Mutating an antibody Fv against acyl carrier protein

The target is a eukaryotic acyl carrier protein: MLRSFAGRVGLLARLRPAAEAAGRDTGACAAVSGWRLFSTSFVDKKEAADRIIEVVKNFDKVDPAKVEASSHFARDLGLDSLDTTEVVMAIEEEFGIEIPDAEADKIQTVSDAIEFISTTPGAK

The starting Fv, numbered sequentially along each chain, is: VH: QITLKESGPTLVKPTQTLTLTCTVSGFSLTDYRVHWIRQPPGKALEWLGVILGGGGTRYNAAFMSRLTITKDNSKNQVVLTMNNMDPVDTATYYCARLISGTLAFAYWGQGTLVTVSS VL: DIQMTQSPSSLSASVGDRVTITCKASQDIKDRLAWYQQKPGKAPKLLIYDASSRHTGVPDRFSGSGYGTDFTFTISSLQPEDIATYFCQQQRSTPRTFGQGTKLEIK

A model of the two together, with the target as the first chain:
């Protein structure tokens, strides 16, 4: 169910988000010698992992004990396509962005979600 | 130019089924989600549900027992069906779309008032 | 569901006045809050999203602030065309929920 697309990943060290929303043209960041001045930040990969795992564990059809970064939504967690849609939307809400449907189609494991979020400008 | 426009009956009797169509232009339904939101007269807006580019749906739990959202990508149409209408369902019904990449509604149809009365 | 409580319910002010409207969420929504303007018989118009980001084409006199549960919307110098109902919407979770609105009138 997770299809269609526009987003993409911008490359930016985490920290200070722009006042602008994710996915708009504000993925740019300025850095000066180990210092950041601009607008778009990224969520750290470890932070994204922790938050995504918690979102997935709180989904009521999921056995929390089975959730880890490598977990596959369908094969390991038993989610059908409707459930996976719900989980992906819960992840979007956690990070304040809309995952383009084309990118959402590629998200089949918790690790896929972690990678997408940690490389998406404006996720927060 | 992105547009959404609601169409369908403006008067429905209690217990009947409401069917509304949102016709979109300027974007592909395979790429973007369409939400349904209603506003009873003088009251706050109520989010009803959403259909995703791939056809998945999510509904407000308060309505999900009688609410269905479907679409026809080739006709640029999203269809809201709501069963067992009651006078409390009298409202202006909107279809809406988010800003690309954010969770705020920038694009709205003009809305259509549906009155439910005997 | 997250409840949005908005105040005041109505407000009367003069052209040039600074107008402030508040919105309170029943739980932490971070900065996930939008503000809309709605004129009679029209669809809502997005003004502010993510608590403080102004939507394209929205005049500078409109601003928003807040984080967590308490949010403020400000019109720095009220203009005649600003007569409308204004309401907040939480962007944090589904179902999306909205404040009841503040009806703004010119004295």
């Amino acid at each position: 169910m997770l299809r269609s697309f526009a987003g993409r990943v911008g490359l930016l060290a985490r920290l200070r988000p722009a006042a602008e929303a994710a996915g708009r043209d504000t993925g740019a960041c300025a850095a000066v010698s180990g210092w950041r001045l601009f607008s778009t930040s990224f969520v750290d990969k470890k932070e994204a992992a922790d938050r995504i795992i918690e979102v997935v564990k709180n989904f009521d059809k999921v056995d929390p004990a089975k959730v880890e970064a490598s977990s596959h939504f369908a094969r390991d967690l038993g989610l059908d396509s409707l459930d996976t849609t719900e989980v992906v939307m819960a992840i979007e809400e956690e990070f304040g962005i809309e995952i383009p449907d084309a990118e959402a189609d590629k998200i089949q494991t918790v690790s896929d979600a972690i990678e997408f979020i940690s490389t998406t400008p404006g996720a927060k | 130019q992105i547009t959404l426009k609601e169409s369908g009956p403006t008067l429905v009797k209690p217990t009947q089924t409401l069917t509304l169509t949102c016709t979109v232009s300027g974007f592909s339904l395979t790429d973007y989600r369409v939400h349904w939101i209603r506003q009873p007269p003088g009251k706050a807006l109520e989010w009803l549900g959403v259909i995703l580019g791939g056809g998945g749906t999510r509904y407000n739990a308060a309505f999900m027992s009688r609410l269905t959202i479907t679409k026809d990508n080739s006709k640029n149409q999203v269809v809201l069906t709501m069963n067992n209408m009651d006078p409390v369902d009298t409202a202006t019904y909107y279809c809406a779309r988010l800003i690309s990449g954010t969770l705020a509604f920038a694009y709205w149809g003009q809305g259509t008032l549906v009155t439910v009365s005997s | 569901d997250i409840q949005m409580t908005q105040s005041p319910s109505s407000l009367s002010a003069s052209v040039g006045d600074r107008v402030t409207i508040t919105c309170k969420a029943s739980q932490d929504i971070k900065d996930r809050l939008a503000w809309y303007q709605q004129k009679p018989g029209k669809a809502p118009k997005l003004l502010i999203y993510d608590a403080s980001s102004r939507h394209t084409g929205v005049p500078d006199r409109f601003s928003g602030s807040g984080y967590g549960t308490d949010f403020t919307f400000t019109i720095s110098s009220l203009q005649p065309e600003d007569i409308a109902t204004y309401f907040c919407q939480q962007q944090r979770s589904t179902p999306r929920t909205f404040g009841q609105g503040t009806k703004l009138e010119i004295k």

All structures and outcomes here are computed, and none has been checked by experiment.

Round 1. What does heavy-chain G54W, in CDR-H2, do to the starting design?

Prediction: The mutation is predicted to be neutral. Glycine only grazes target D101, whereas tryptophan rests against target T85 in a shifted pose. The added contact brings no net gain, and the starting design remains the incumbent, the design on which the next mutation is made.

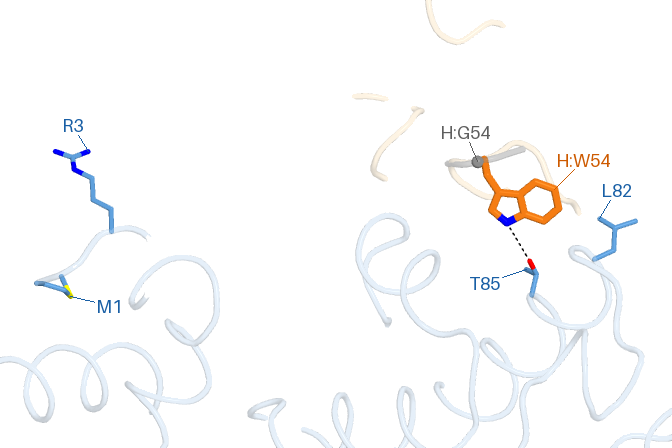
Heavy-chain G54W near target L82 and T85, with the old side chain gray, the new one orange and target residues blue. Only one of the repeated predictions is pictured each time, with dashes for its possible hydrogen bonds; the description keeps to bonds found in a majority of the models.

Round 2. How does the framework mutation light-chain Y49Q fare?

Prediction: The calculation has no real preference. The pose moves, but neither tyrosine nor glutamine holds a lasting contact with the target, which probably explains the indifference. Light-chain Y49 stays.

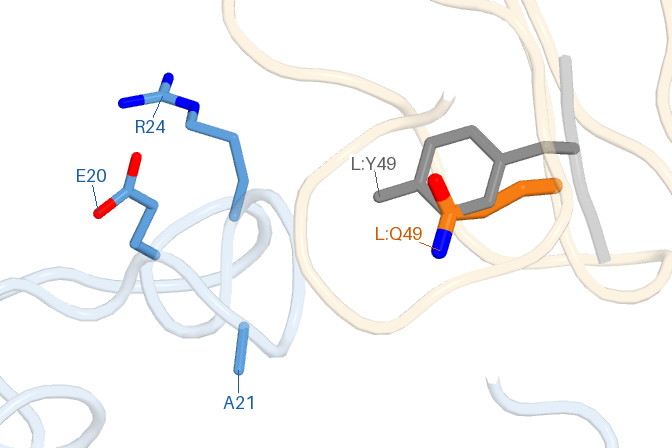
Light-chain Y49Q, with target E20, A21 and R24.

Round 3. What follows from heavy-chain G56P/L98H, in CDR-H2 and CDR-H3 respectively?

Prediction: The modelled interface improves, and the double mutant becomes the incumbent. Proline brushes target T85 where glycine had no regular partner, and histidine lies against target E98 as leucine did. As the pose adjusts, heavy-chain G101 gains a backbone-to-backbone hydrogen bond with target E98. Proline may stiffen its loop, and histidine may suit an acidic neighbor better than leucine, but their contributions cannot be separated.

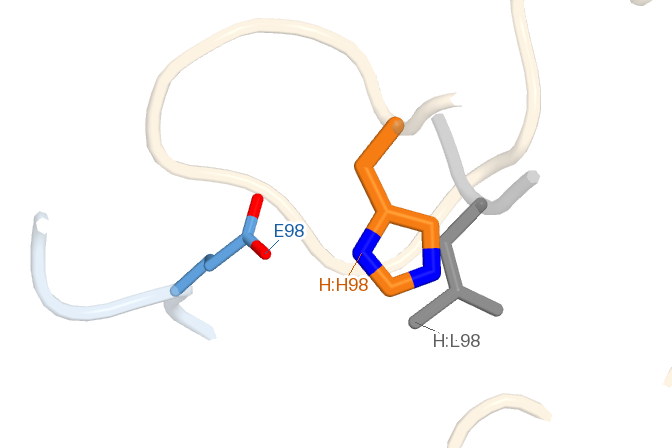
Heavy-chain L98H beside target E98.

Round 4. What is the effect of light-chain R92V/T94R, which moves an arginine along CDR-L3?

Prediction: The pair is disfavored by the calculation and is dropped. Light-chain R92 forms a salt bridge with target E94 and a hydrogen bond to the backbone of target E93, while valine hardly reaches E93. Light-chain T94R trades hydrogen bonds to target E93 for salt bridges with E86 and E93 and packing against M89.

The pose also shifts: heavy-chain R33 loses its salt bridge with target E98 and its bond to the target I99 backbone, and heavy-chain G101 loses its backbone bond. The new charge pairs apparently fail to repay these losses.

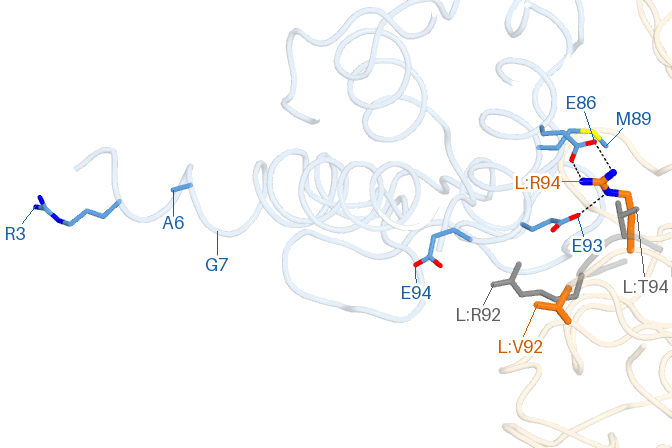
Light-chain R92V/T94R, with target E86, M89, E93 and E94.

Round 5. Does exchanging one basic residue for another, light-chain R96K in CDR-L3, matter?

Prediction: The mutation is predicted to strengthen binding and is carried forward. Lysine keeps the salt bridge that arginine makes with target E93. Elsewhere, heavy-chain P56 settles against target T85, and heavy-chain L103 comes away from target E93. The smaller charged group may fit more easily, though the contacts offer no clear explanation.

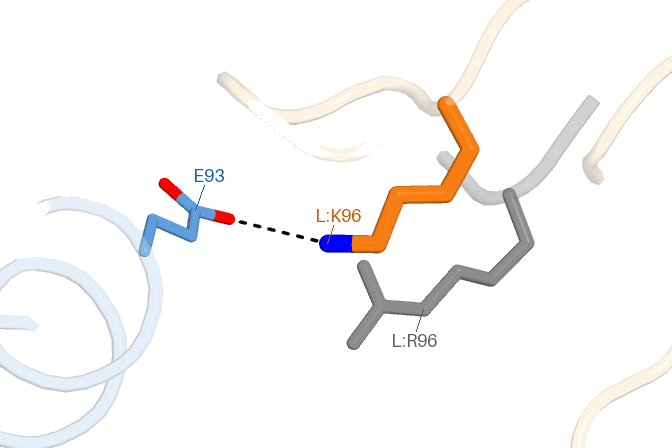
Light-chain R96K beside target E93.

Round 6. What happens with heavy-chain R33N, in CDR-H1?

Prediction: It is predicted to be strongly deleterious, so the incumbent stands. Arginine forms salt bridges with target E92, E98 and D101, lies against E98 and hydrogen-bonds to the I99 backbone. With asparagine, the Fv cannot be placed reliably on the target. A short, neutral amide presumably lacks both the reach and the charge to engage this acidic cluster.

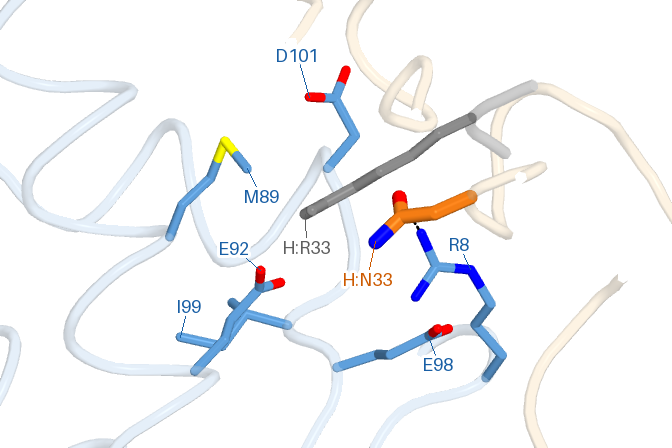
Heavy-chain R33N, with target E92, E98, I99 and D101.

Round 7. How does the design respond to heavy-chain G54P, in CDR-H2?

Prediction: The modelled interface is about as good as before, and the mutation is not kept. Proline turns glycine's glancing contact with target D101 into real packing. Since tryptophan is also neutral here, the position seems to accept very different shapes without profiting from them.

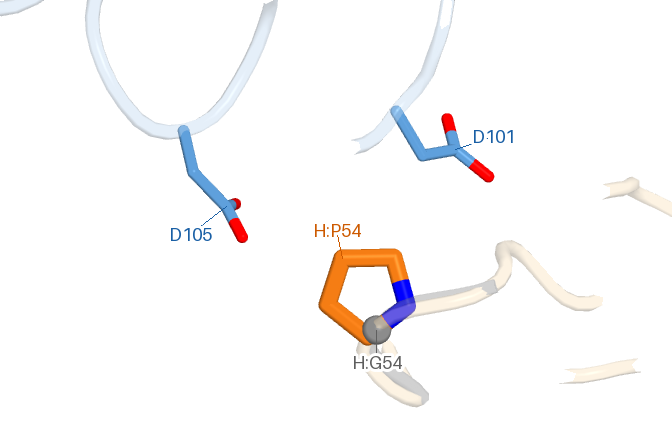
Heavy-chain G54P near target D101 and D105, with the old binder overlaid on the new pose.

Round 8. What comes of heavy-chain G101L, in CDR-H3?

Prediction: The change is computed to be unfavorable, and glycine stays. Leucine packs against target P100, but the backbone hydrogen bond to target E98 disappears, along with the salt bridge from heavy-chain R33 to that glutamate. Having no side chain probably lets glycine bring the two backbones close enough to pair.

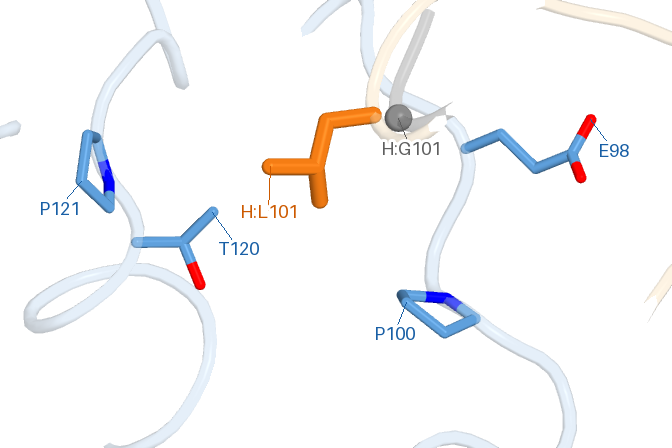
Heavy-chain G101L, with target E98 and P100.

Round 9. How does heavy-chain V50W, in CDR-H2, fare together with light-chain Y49A, in the framework?

Prediction: The modelled interface deteriorates, and neither mutation is kept. Tryptophan presses against target M89, which valine only skims, while light-chain position 49 has no persistent contact before or after. In the altered pose, heavy-chain K71 pairs with target D101, heavy-chain L52 meets target T85, and the heavy-chain R33 backbone bonds to target E98.

In exchange, target E98 loses its packing with heavy-chain H98 and its backbone bond with heavy-chain G101, and light-chain D31 loses its salt bridge with target K124. The bulky ring may push the Fv out of register, but it is not tested alone.

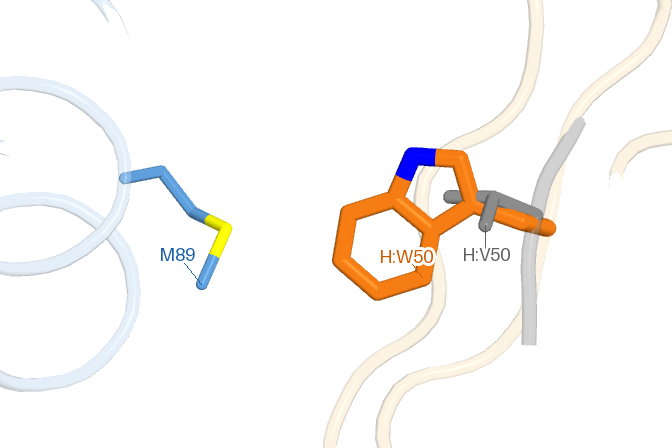
Heavy-chain V50W beside target M89, with the old binder overlaid on the new pose.

Round 10. What does heavy-chain L52G do in CDR-H2?

Prediction: This mutation is predicted to weaken binding and is set aside. In the incumbent, leucine sits against target D101, which glycine scarcely contacts. Heavy-chain R58 also loses its packing with target M89, although heavy-chain L103 regains target E93. Leucine likely fills space and helps support the surrounding loop.

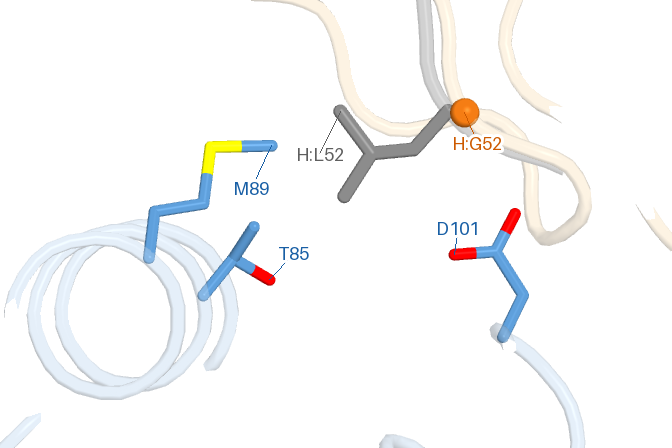
Heavy-chain L52G, with target T85, M89 and D101.

Round 11. What results from combining heavy-chain H98S, in CDR-H3, with light-chain D31N, in CDR-L1?

Prediction: The calculation disfavors the combination, leaving the incumbent in place. Histidine both packs against target E98 and hydrogen-bonds to it, and serine keeps only the hydrogen bond. Asparagine reduces aspartate's salt bridge with target K124 to a faint touch. Light-chain R32 no longer lies near the like charge of that lysine, but any relief seems insufficient. Lost packing, lost charge pairing or both could be responsible.

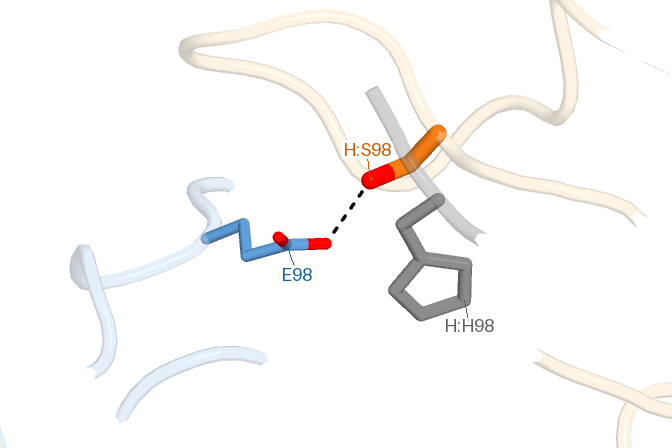
Heavy-chain H98S beside target E98.

Round 12. What is the outcome of heavy-chain R33G, in CDR-H1?

Prediction: It is computed to be highly unfavorable, and arginine is retained. Glycine removes the side chain that links target E92, E98, D101 and the I99 backbone, and no trustworthy pose emerges. Together with the asparagine result, this suggests that heavy-chain R33 anchors the complex.

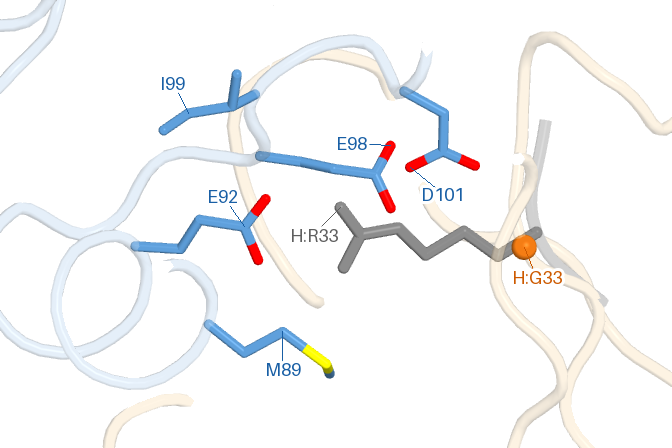
Heavy-chain R33G near target E92, E98, I99 and D101, with the variant overlaid on the earlier design's pose.

Round 13. How does heavy-chain H98K, in CDR-H3, perform alongside light-chain S53Y, in CDR-L2?

Prediction: Together they are predicted to be deleterious, and both are discarded. Lysine replaces histidine's hydrogen bond and packing at target E98 with a salt bridge. That glutamate, however, loses its salt bridge with heavy-chain R33 and its backbone bond with heavy-chain G101. Lysine may be competing with the arginine for one partner. Light-chain position 53 makes no consistent contact as either residue, though an indirect effect cannot be excluded.

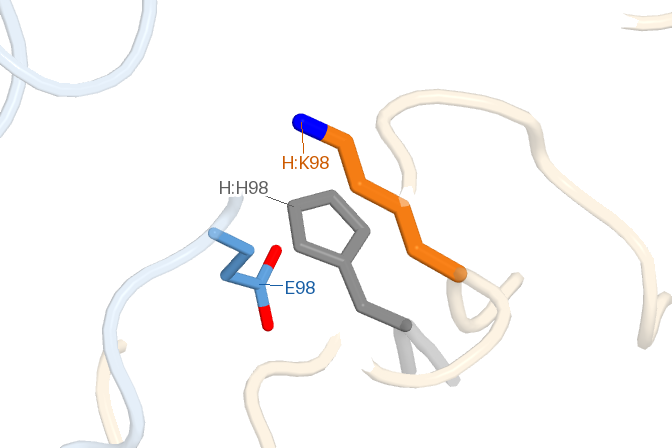
Heavy-chain H98K beside target E98.

Round 14. What happens when CDR-H2 carries heavy-chain G53H?

Prediction: The modelled interface deteriorates sharply, so glycine remains. Glycine bonds to target D101 through its backbone, while histidine hydrogen-bonds to D101 and packs against it. Around it, heavy-chain R33 loses the target I99 backbone, heavy-chain P56 leaves target T85, and heavy-chain R58 loses its salt bridge with target E93. A side chain here probably acts as a wedge, unlike one at neighboring position 54.

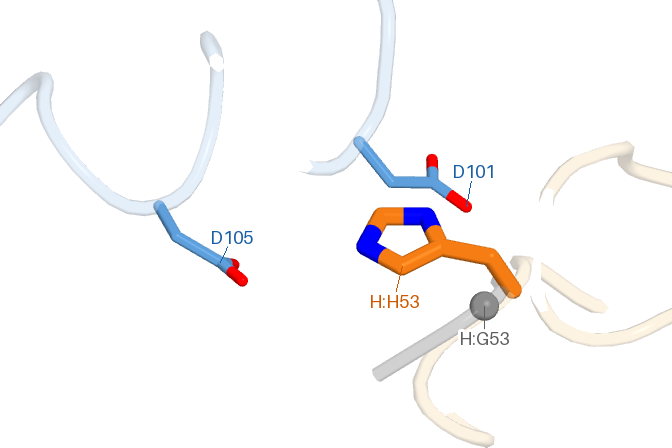
Heavy-chain G53H, with target D101 and D105.

Round 15. What is the effect of heavy-chain T102K, in CDR-H3?

Prediction: The mutation is favored by the calculation and joins the incumbent. Threonine makes only marginal contact with target E98. After a shift in pose, lysine lies near target K124, a like charge that would ordinarily repel it. The contacts therefore do not explain the gain, although added positive charge might complement the largely acidic site.

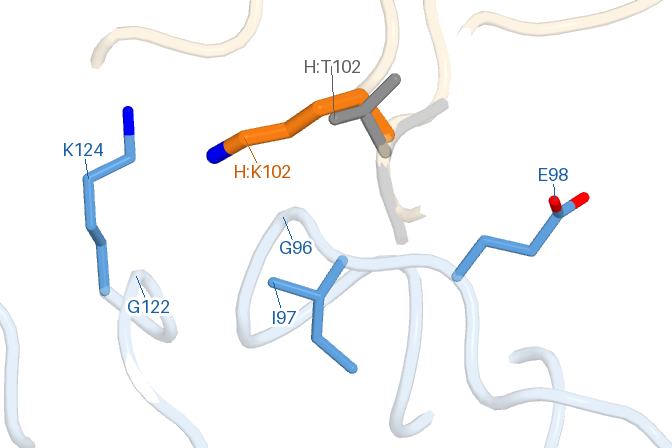
Heavy-chain T102K, with target E98, G122 and K124.

Round 16. How does heavy-chain I99K, in the same loop, fare?

Prediction: It is predicted to be neutral and is not adopted. Isoleucine and lysine both merely brush target E98. The pose moves, and packing is lost between heavy-chain L52 and target M89 and between light-chain R32 and target K124, at no evident cost. Extra positive charge in this loop is thus not automatically rewarded.

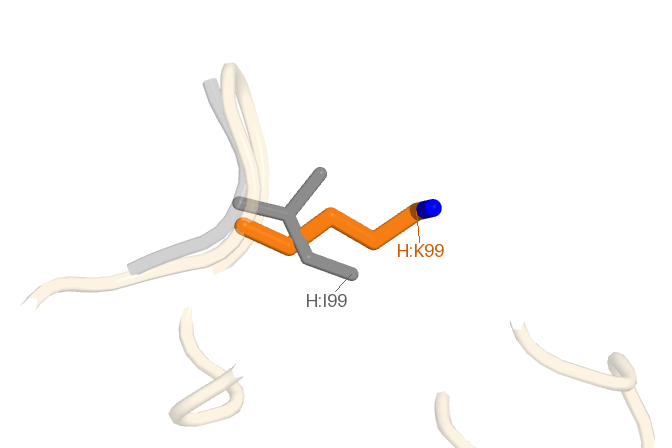
Heavy-chain I99K, with the old binder overlaid on the new pose and no target residue near enough to be drawn.

Round 17. What follows from light-chain K30V, in CDR-L1?

Prediction: Predicted binding is essentially unchanged, and the incumbent keeps its lysine. That lysine forms a salt bridge with target E94 but also sits near the positive target R51. Valine, in a shifted pose, engages neither. Removing an attraction and a repulsion together may roughly cancel out.

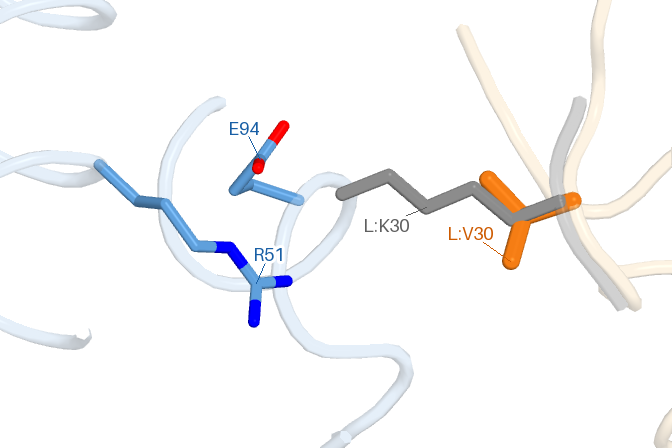
Light-chain K30V, with target R51 and E94.

The best design overall carries heavy-chain G56P/L98H/T102K and light-chain R96K. The calculation strongly favors it over the starting design and models its interface with confidence.

Its sequence is: VH: QITLKESGPTLVKPTQTLTLTCTVSGFSLTDYRVHWIRQPPGKALEWLGVILGGGPTRYNAAFMSRLTITKDNSKNQVVLTMNNMDPVDTATYYCARHISGKLAFAYWGQGTLVTVSS VL: DIQMTQSPSSLSASVGDRVTITCKASQDIKDRLAWYQQKPGKAPKLLIYDASSRHTGVPDRFSGSGYGTDFTFTISSLQPEDIATYFCQQQRSTPKTFGQGTKLEIK

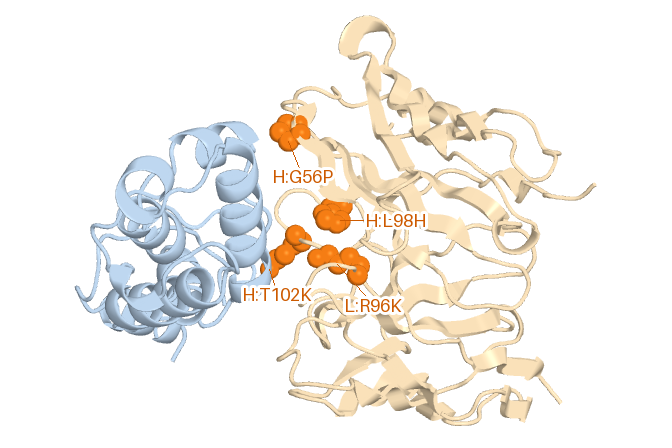
The whole final complex, with the target pale blue, the binder pale orange and side chains that differ from the start as orange spheres.

Against this target, the predictions favor a binder built around arginine at heavy-chain 33, reaching target E92, E98, D101 and the I99 backbone. They favor glycine at heavy-chain 53 and 101, where the backbone itself bonds to target D101 and E98 respectively, and a space-filling leucine over glycine at heavy-chain 52. Heavy-chain R58 and L103, never mutated, supply further packing, the first against target L82, E86 and M89, the second against target E93 and G96 through E98. Histidine at heavy-chain 98 and proline at 56 belong to the preferred design, though the evidence comes only from paired mutations.

On the light chain, the favored interface sets acidic D31 and D50 against target K124, basic R92 against target E94, and hydrogen-bonding T94 against target E93, none of them tested singly. Lysine is preferred to arginine at light-chain 96 and to threonine at heavy-chain 102, for reasons the contacts leave open. Heavy-chain 54 and 99 and light-chain 30 and 49 tolerate the single mutations tried without benefit.

The predictions argue against removing the anchoring arginine, putting bulky side chains on the backbone-bonding glycines, or accepting a new salt bridge or packing contact at the expense of the network around target E98 and I99.